Client: What surface does this 63-residue minibinder cover? The target is a tyrosine specific protein phosphatases domain-containing protein from Bacteroidota.

The target sequence is MGAAAQELPIRNFHAVDSILYRSAQPKAGEFKALEQEGFTTVINLRRYWKDNRKVSKSNIQPIHVPVKTARMSESDLVQIFKVIATARAKGKVLIHCWHGSDRTGTVVALYRIIYHGWSKEDALNEMINGGYGYHSYFDNLPQLIRSLDIEQFKRRVFDEK

The starting binder is NEEEEAEDEEELKDVDASEMPGFSPAEAKELARAALKLHRHSPDARILDPDQMLDIPIARARQ

Structure prediction before any mutation:
Amino acid sequence: MGAAAQELPIRNFHAVDSILYRSAQPKAGEFKALEQEGFTTVINLRRYWKDNRKVSKSNIQPIHVPVKTARMSESDLVQIFKVIATARAKGKVLIHCWHGSDRTGTVVALYRIIYHGWSKEDALNEMINGGYGYHSYFDNLPQLIRSLDIEQFKRRVFDEK
Amino acid sequence: NEEEEAEDEEELKDVDASEMPGFSPAEAKELARAALKLHRHSPDARILDPDQMLDIPIARARQ
Repeated sequence: MGAAAQELPIRNFHAVDSILYRSAQPKAGEFKALEQEGFTTVINLRRYWKDNRKVSKSNIQPIHVPVKTARMSESDLVQIFKVIATARAKGKVLIHCWHGSDRTGTVVALYRIIYHGWSKEDALNEMINGGYGYHSYFDNLPQLIRSLDIEQFKRRVFDEK
Repeated sequence: NEEEEAEDEEELKDVDASEMPGFSPAEAKELARAALKLHRHSPDARILDPDQMLDIPIARARQ
């Protein structure tokens, strides 16, 4: 059981569990603090902006999975969850977008279902009402989660290349 | 103001031009600069982010 990271001054920074954390876009100076707290991977969902320069003075591996919020797809989630599965074996993982609310919140909802056994109802309630800043403008995101066949999704992530 | 422009110039260093096919690196940076400026002054900035501000000019340039 890994120790929880200390609360960091990163905008919208929260633990999901002992391994996965979520936030808004970290500033360049914040990546060294993340490294010191045991983070080894940062997954960035922003479409047009990368973290590579920002992490360059740390040992954190930046992984860029560009996502268009209004058109986030099951294929995006399969790619993200393959990355999560590999990364979580190495150390703490941060996932973020710009606000840390919509794209990030969608991934966290599905993470709750897959890794914590939550119902879609409970996961969506956390996403929408959990105080993380979800914007109802992006109603495509809860619908994406509602429409997923979870067992088929797991096969795509864990049983396929 | 100068602080806002300096922040935007730092953010421009992180632009992924590979996500903007059909634009040179210089063109991609200029579009991103415009998007950051638009986002900074947008009343919708609580909801939309710099990605959405870039999506508009990229879509228009392709029409």

Consultant: It covers a basic, aromatic surface made mostly of loops. The target's R46 to K54 stretch presents Y48 and W49 among positive charges, and the site continues past W98 and R103 to H135 and Y137. Every statement about binding here, like every structure, comes from computation rather than experiment. Each mutant is compared with the reference, meaning the best design so far.

Client: What does L48S do in the loop before the binder's fourth helix?

Consultant: Predicted binding is essentially unchanged. Leucine rests against target Y137, while serine only grazes target W98 and H99, and binder D51 loses its hydrogen bond to the backbone of target Y48. The leucine's contact seems dispensable, but the starting design remains the reference.

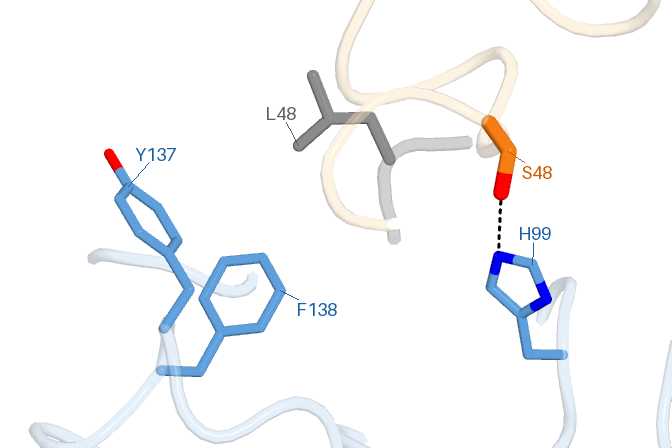
L48S is shown with the old side chain in gray, the new one in orange, and target H99, Y137 and F138 in blue. These views use one predicted model apiece and draw its polar contacts as dashes; a bond that most other predictions lack is treated as absent in the text.

Client: And D55P, in the fourth helix?

Consultant: That is predicted to weaken binding. Aspartate forms a salt bridge with target R47 and a hydrogen bond to target Y48, whereas proline makes no lasting contact. Binder Q52 and I58 also lose their holds on target T69 and Y48, perhaps because proline distorts the helix.

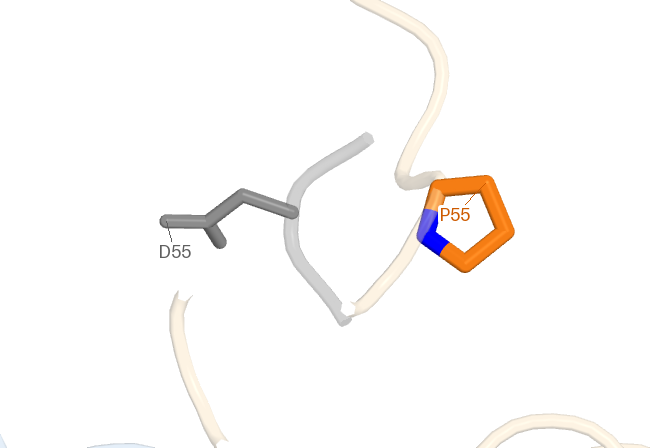
D55P is shown with the old binder laid onto the new pose.

Client: What about A32N, in the second helix?

Consultant: This mutant is expected to be a far weaker binder. Alanine just brushes target W49, and with asparagine the binder cannot be placed reliably. A larger, polar group may not fit there, though the contacts cannot establish that.

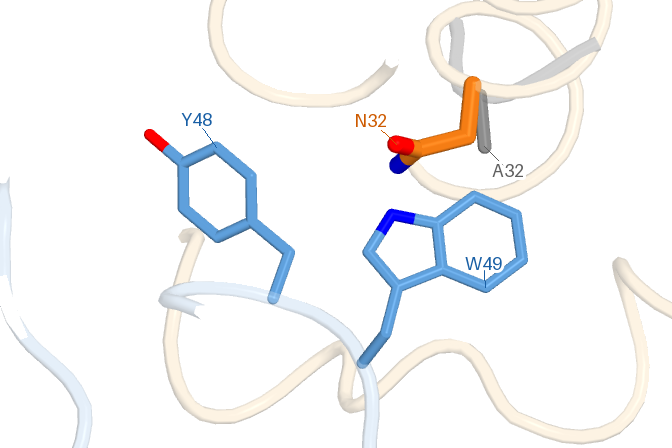
A32N is shown with target Y48 and W49.

Client: How does the loop change D49W fare?

Consultant: It is computed to be highly unfavorable. Aspartate lies against target W98 and pairs with target R103. Tryptophan removes the charge and adds bulk, either of which could explain why no dependable bound arrangement emerges.

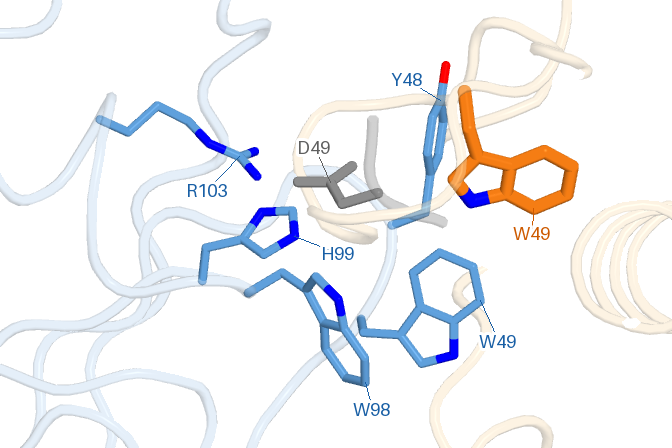
D49W is laid onto the earlier design's pose, with target Y48, W49, W98, H99 and R103.

Client: What happens with E11L, in the first helix?

Consultant: The mutant is predicted to bind more weakly. E11 has a salt bridge with target K54 and a backbone hydrogen bond to target W49. Leucine loses both and only skims W49, suggesting that this basic edge prefers an acid.

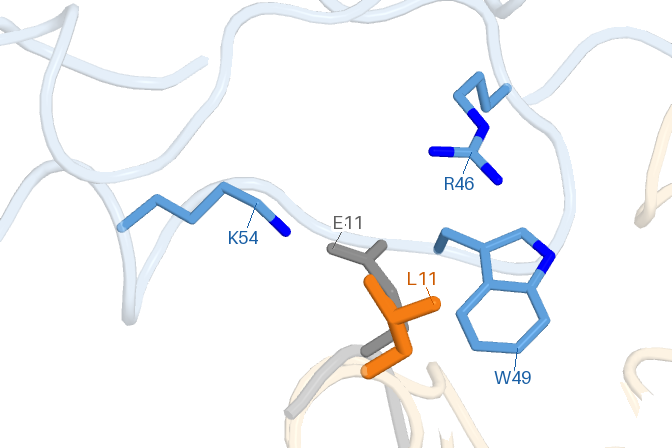
E11L is shown with target R46, W49 and K54.

Client: And L54Y, in the fourth helix?

Consultant: It is predicted to weaken binding greatly. Leucine nestles against target Y48 and W49, but tyrosine keeps only a glancing contact with Y48. Binder D16 and D55 lose hydrogen bonds to target H64 and Y48, and new polar contacts elsewhere do not compensate. The rigid ring probably has the wrong shape.

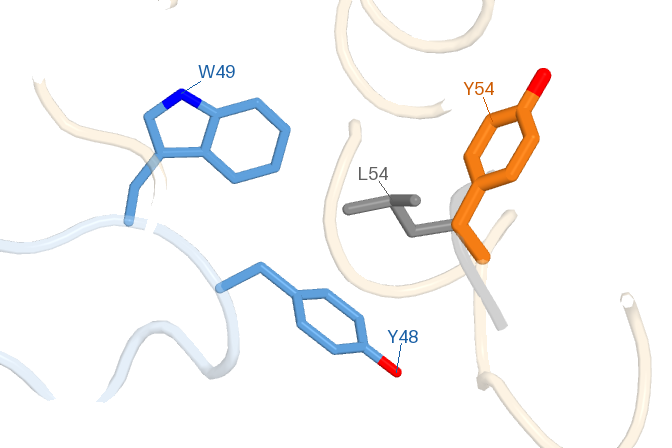
L54Y is shown with target Y48 and W49.

Client: What does I47A do in the third helix?

Consultant: The change is computed to be unfavorable. Isoleucine spans target H135 and Y137, while alanine reaches only H135. The smaller side chain presumably covers less of this aromatic patch.

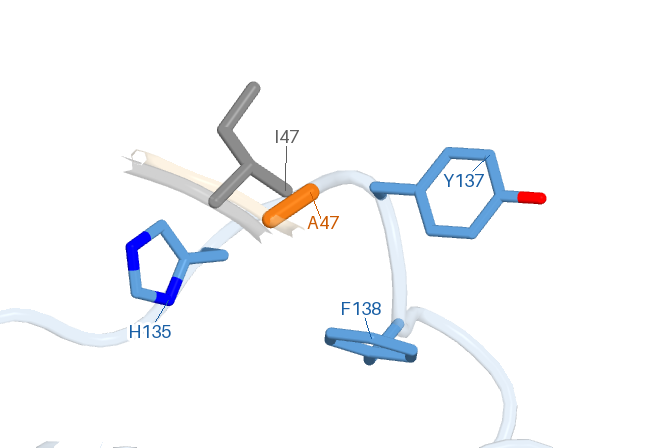
I47A is shown with target H135, Y137 and F138.

Client: How about E19I, in the loop after the first helix?

Consultant: A weaker binder is expected. Glutamate pairs with target R47 and touches target Y48 and P66, of which isoleucine retains only Y48. Binder D16 also lets go of target H64, and binder Q52 of target T69, so the effect seems to spread.

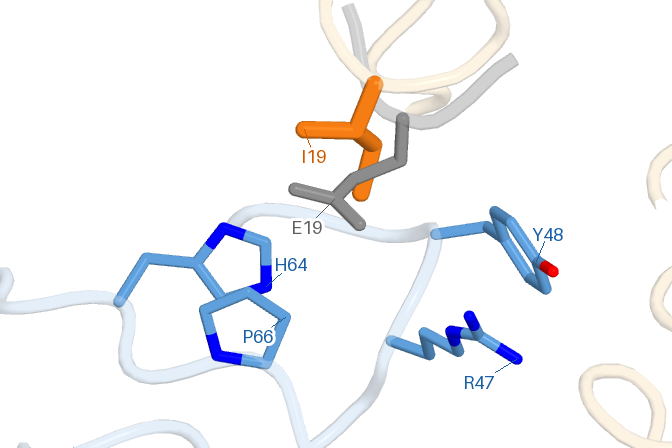
E19I is shown with target R47, Y48, H64 and P66.

Client: And D51Q, near the start of the fourth helix?

Consultant: This mutant is predicted to bind much more weakly. Aspartate forms a salt bridge with target R103 and hydrogen bonds to the backbone of target R47 and Y48. Glutamine merely leans on Y48. A short carboxylate suits backbone amides beside an arginine, a role the longer, neutral group apparently cannot fill.

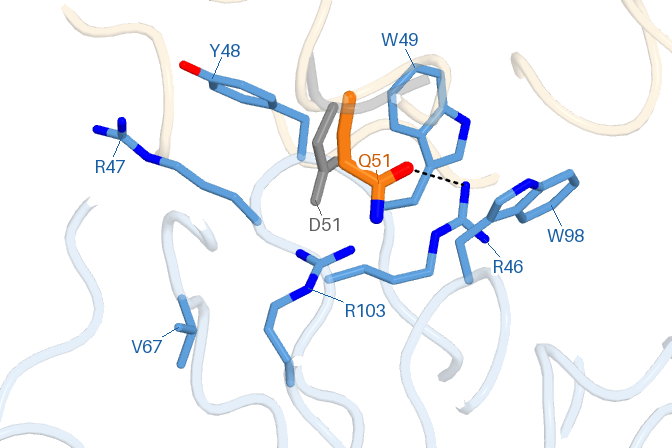
D51Q is shown with target R46, R47, Y48, W49, V67, W98 and R103.

Client: What does E19Q do?

Consultant: It is predicted to strengthen binding. Glutamine keeps the contacts with target Y48 and P66 while giving up the salt bridge to target R47. The contacts alone do not explain the gain, though a neutral amide may cost less to bury partly. The E19Q mutant becomes the reference.

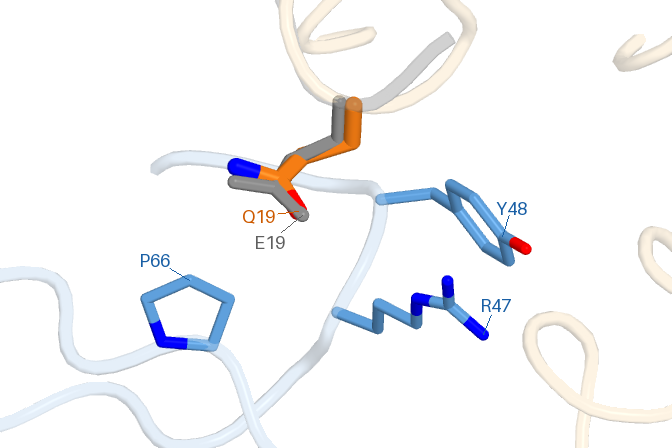
E19Q is shown with target R47, Y48 and P66.

Client: With Q19 in place, what about I47L?

Consultant: That is computed to be unfavorable. Isoleucine sits against target H135 and Y137, whereas leucine only grazes them and target F138. Since the side chains are the same size, branching probably matters.

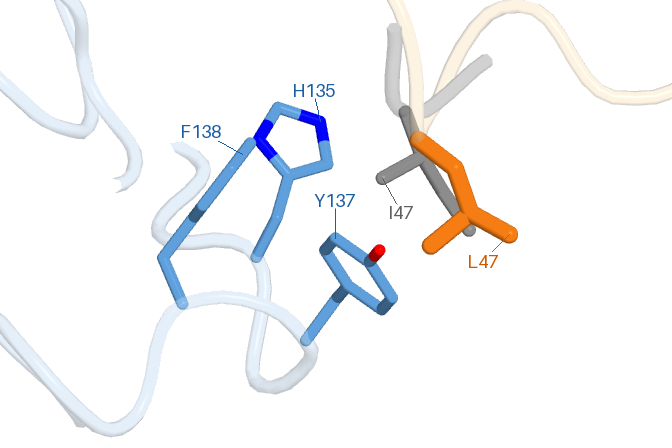
I47L is shown with target H135, Y137 and F138.

Client: And D14V, at the end of the first helix?

Consultant: Binding is predicted to weaken sharply. Valine preserves the backbone hydrogen bond with target K50 and touches target R53 and K54, but cannot form aspartate's salt bridges with them. Binder E10 loses its bonds to R53 too. Charge pairing seems to be what this helix end needs.

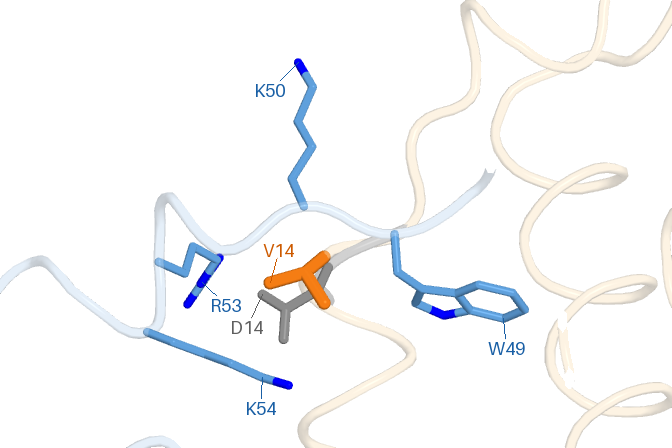
D14V is shown with target W49, K50, R53 and K54.

Client: How does L54I fare?

Consultant: It is expected to be a weaker binder. Isoleucine meets target Y48 and W49 just as leucine does, so the contacts offer no explanation. Branching next to the backbone may suit the helix or the rings less well.

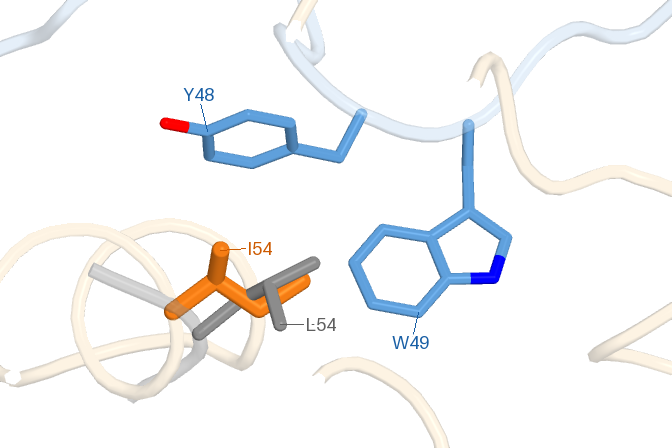
L54I is shown with target Y48 and W49.

Client: What does I47A do on the reference carrying Q19?

Consultant: Again it is predicted to weaken binding. This time alanine touches both target H135 and Y137, as isoleucine does. Simply reaching those rings appears insufficient, since a methyl group buries little of them.

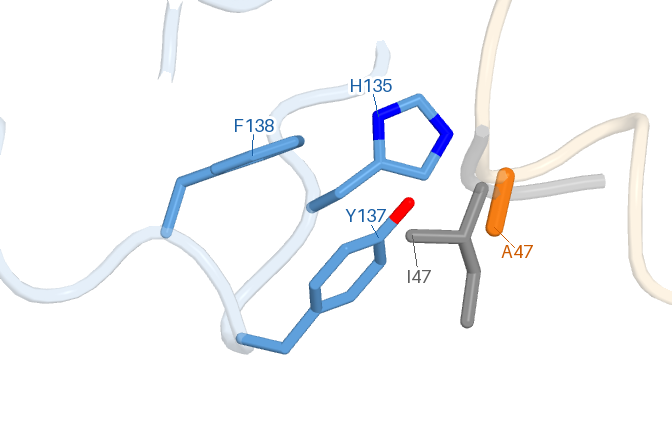
I47A is shown in the Q19 design with target H135, Y137 and F138.

Client: What about Q52Y, in the fourth helix?

Consultant: The mutant is predicted to bind more weakly. Tyrosine trades glutamine's hydrogen bond to target T69 for a hydrogen bond and packing with target Y137. Binder D51 also loses its bond to the backbone of target Y48. The new partner seemingly does not repay those losses.

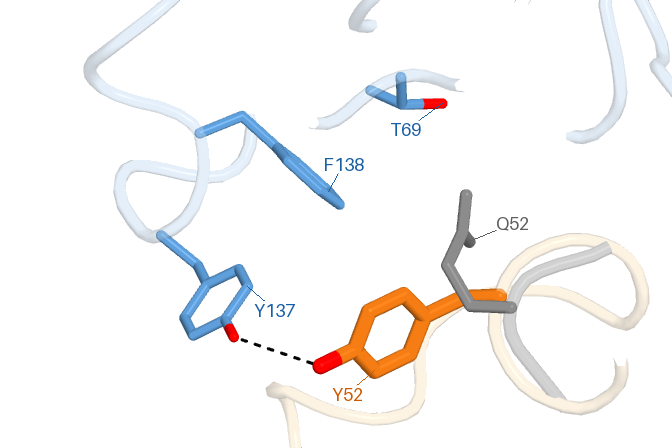
Q52Y is shown with target T69, Y137 and F138.

Client: And D49Q?

Consultant: It is computed to be strongly unfavorable. Where aspartate engages target W98 and R103, glutamine leaves the binder's placement uncertain. As tryptophan does the same, bulk alone is an unlikely cause, and the short acid itself probably matters.

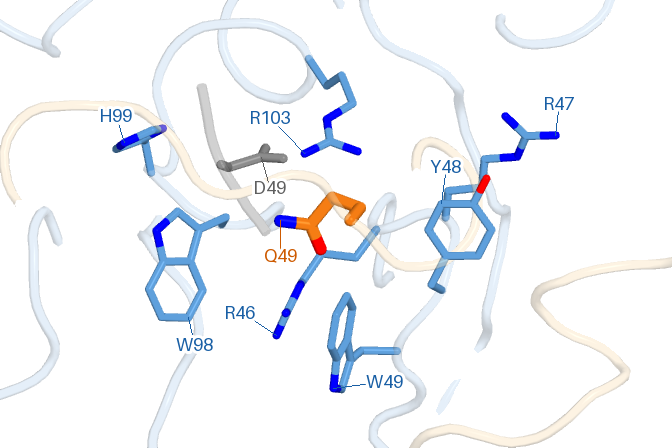
D49Q is laid onto the earlier design's pose, with target R46, R47, Y48, W49, W98, H99 and R103.

Client: What happens with Q19L?

Consultant: This change is predicted to weaken binding. Leucine holds target Y48 but loses target P66, and binder D16 no longer rests on target H64. Isoleucine behaves similarly, suggesting that a longer side chain with a polar tip seats this loop better.

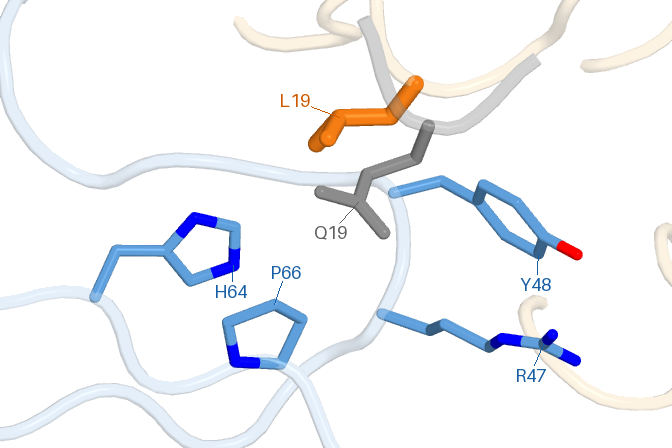
Q19L is shown with target R47, Y48, H64 and P66.

Client: How about L54W?

Consultant: A much weaker binder is expected. Leucine's packing against target Y48 and W49 disappears, and tryptophan finds no stable partner. Together with the tyrosine mutant, this suggests that large rings do not fit here.

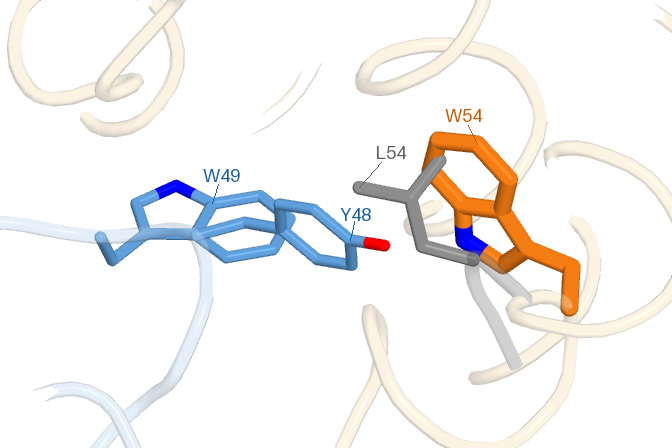
L54W is shown with target Y48 and W49.

Client: And Q52E?

Consultant: The mutant is predicted to bind more tightly. Glutamate keeps the hydrogen bond to target T69 and adds contact with target F138. Nearby, binder D51 gains a salt bridge with target R46 and touches target W49, while binder D55 pairs with target K68. Adding negative charge without altering shape plausibly suits this basic surface. This mutant becomes the reference.

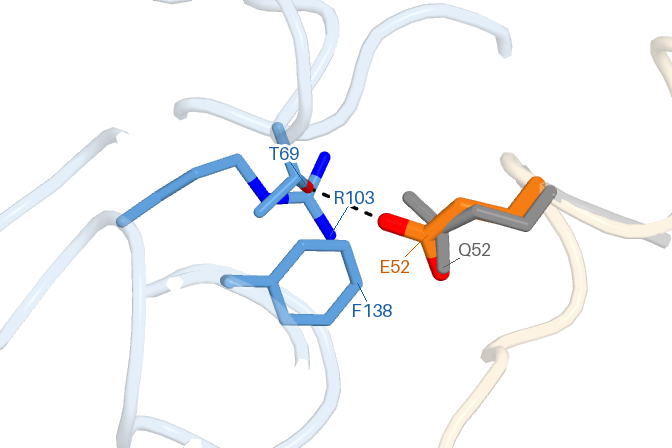
Q52E is shown with target T69, R103 and F138.

Client: Which design comes out best overall?

Consultant: The one carrying E19Q and Q52E. It is predicted to bind far more tightly than the start, and its interface is modelled with confidence.

Its sequence is NEEEEAEDEEELKDVDASQMPGFSPAEAKELARAALKLHRHSPDARILDPDEMLDIPIARARQ

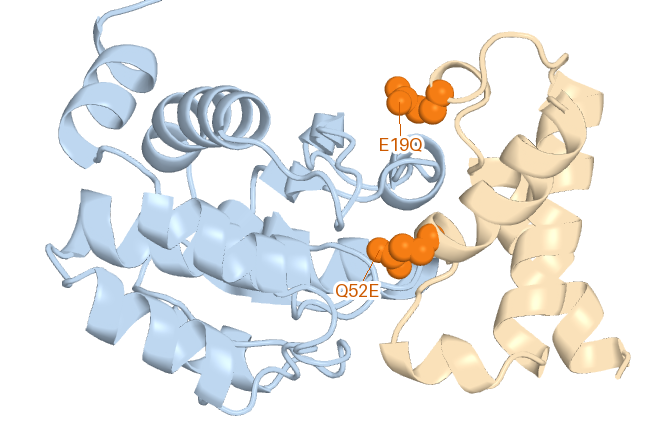
The final complex is shown with the target in pale blue, the binder in pale orange, and the E19Q and Q52E side chains as orange spheres.

Client: So what does this target want from a binder?

Consultant: The predictions favor acids facing its positive charges. Binder D49 and D51 at target R103, and binder D14 at target R53 and K54, appear especially important, with support from binder E11 and D55. At binder position 52 they favor glutamate, which keeps the bond to target T69. Position 19 is the exception, where glutamine against target Y48 and P66 is preferred to the acid.

For the aromatic patches, they favor aliphatic side chains of a particular shape: binder L54 against target Y48 and W49, and binder I47 against target H135, Y137 and F138. Alanine is preferred to asparagine at binder position 32, while position 48 tolerates serine. On the binder, they argue against removing the anchoring acids, placing proline at 55, putting rings at 52 or 54, using hydrophobic residues at 19, shrinking 47, or swapping leucine and isoleucine at 47 or 54.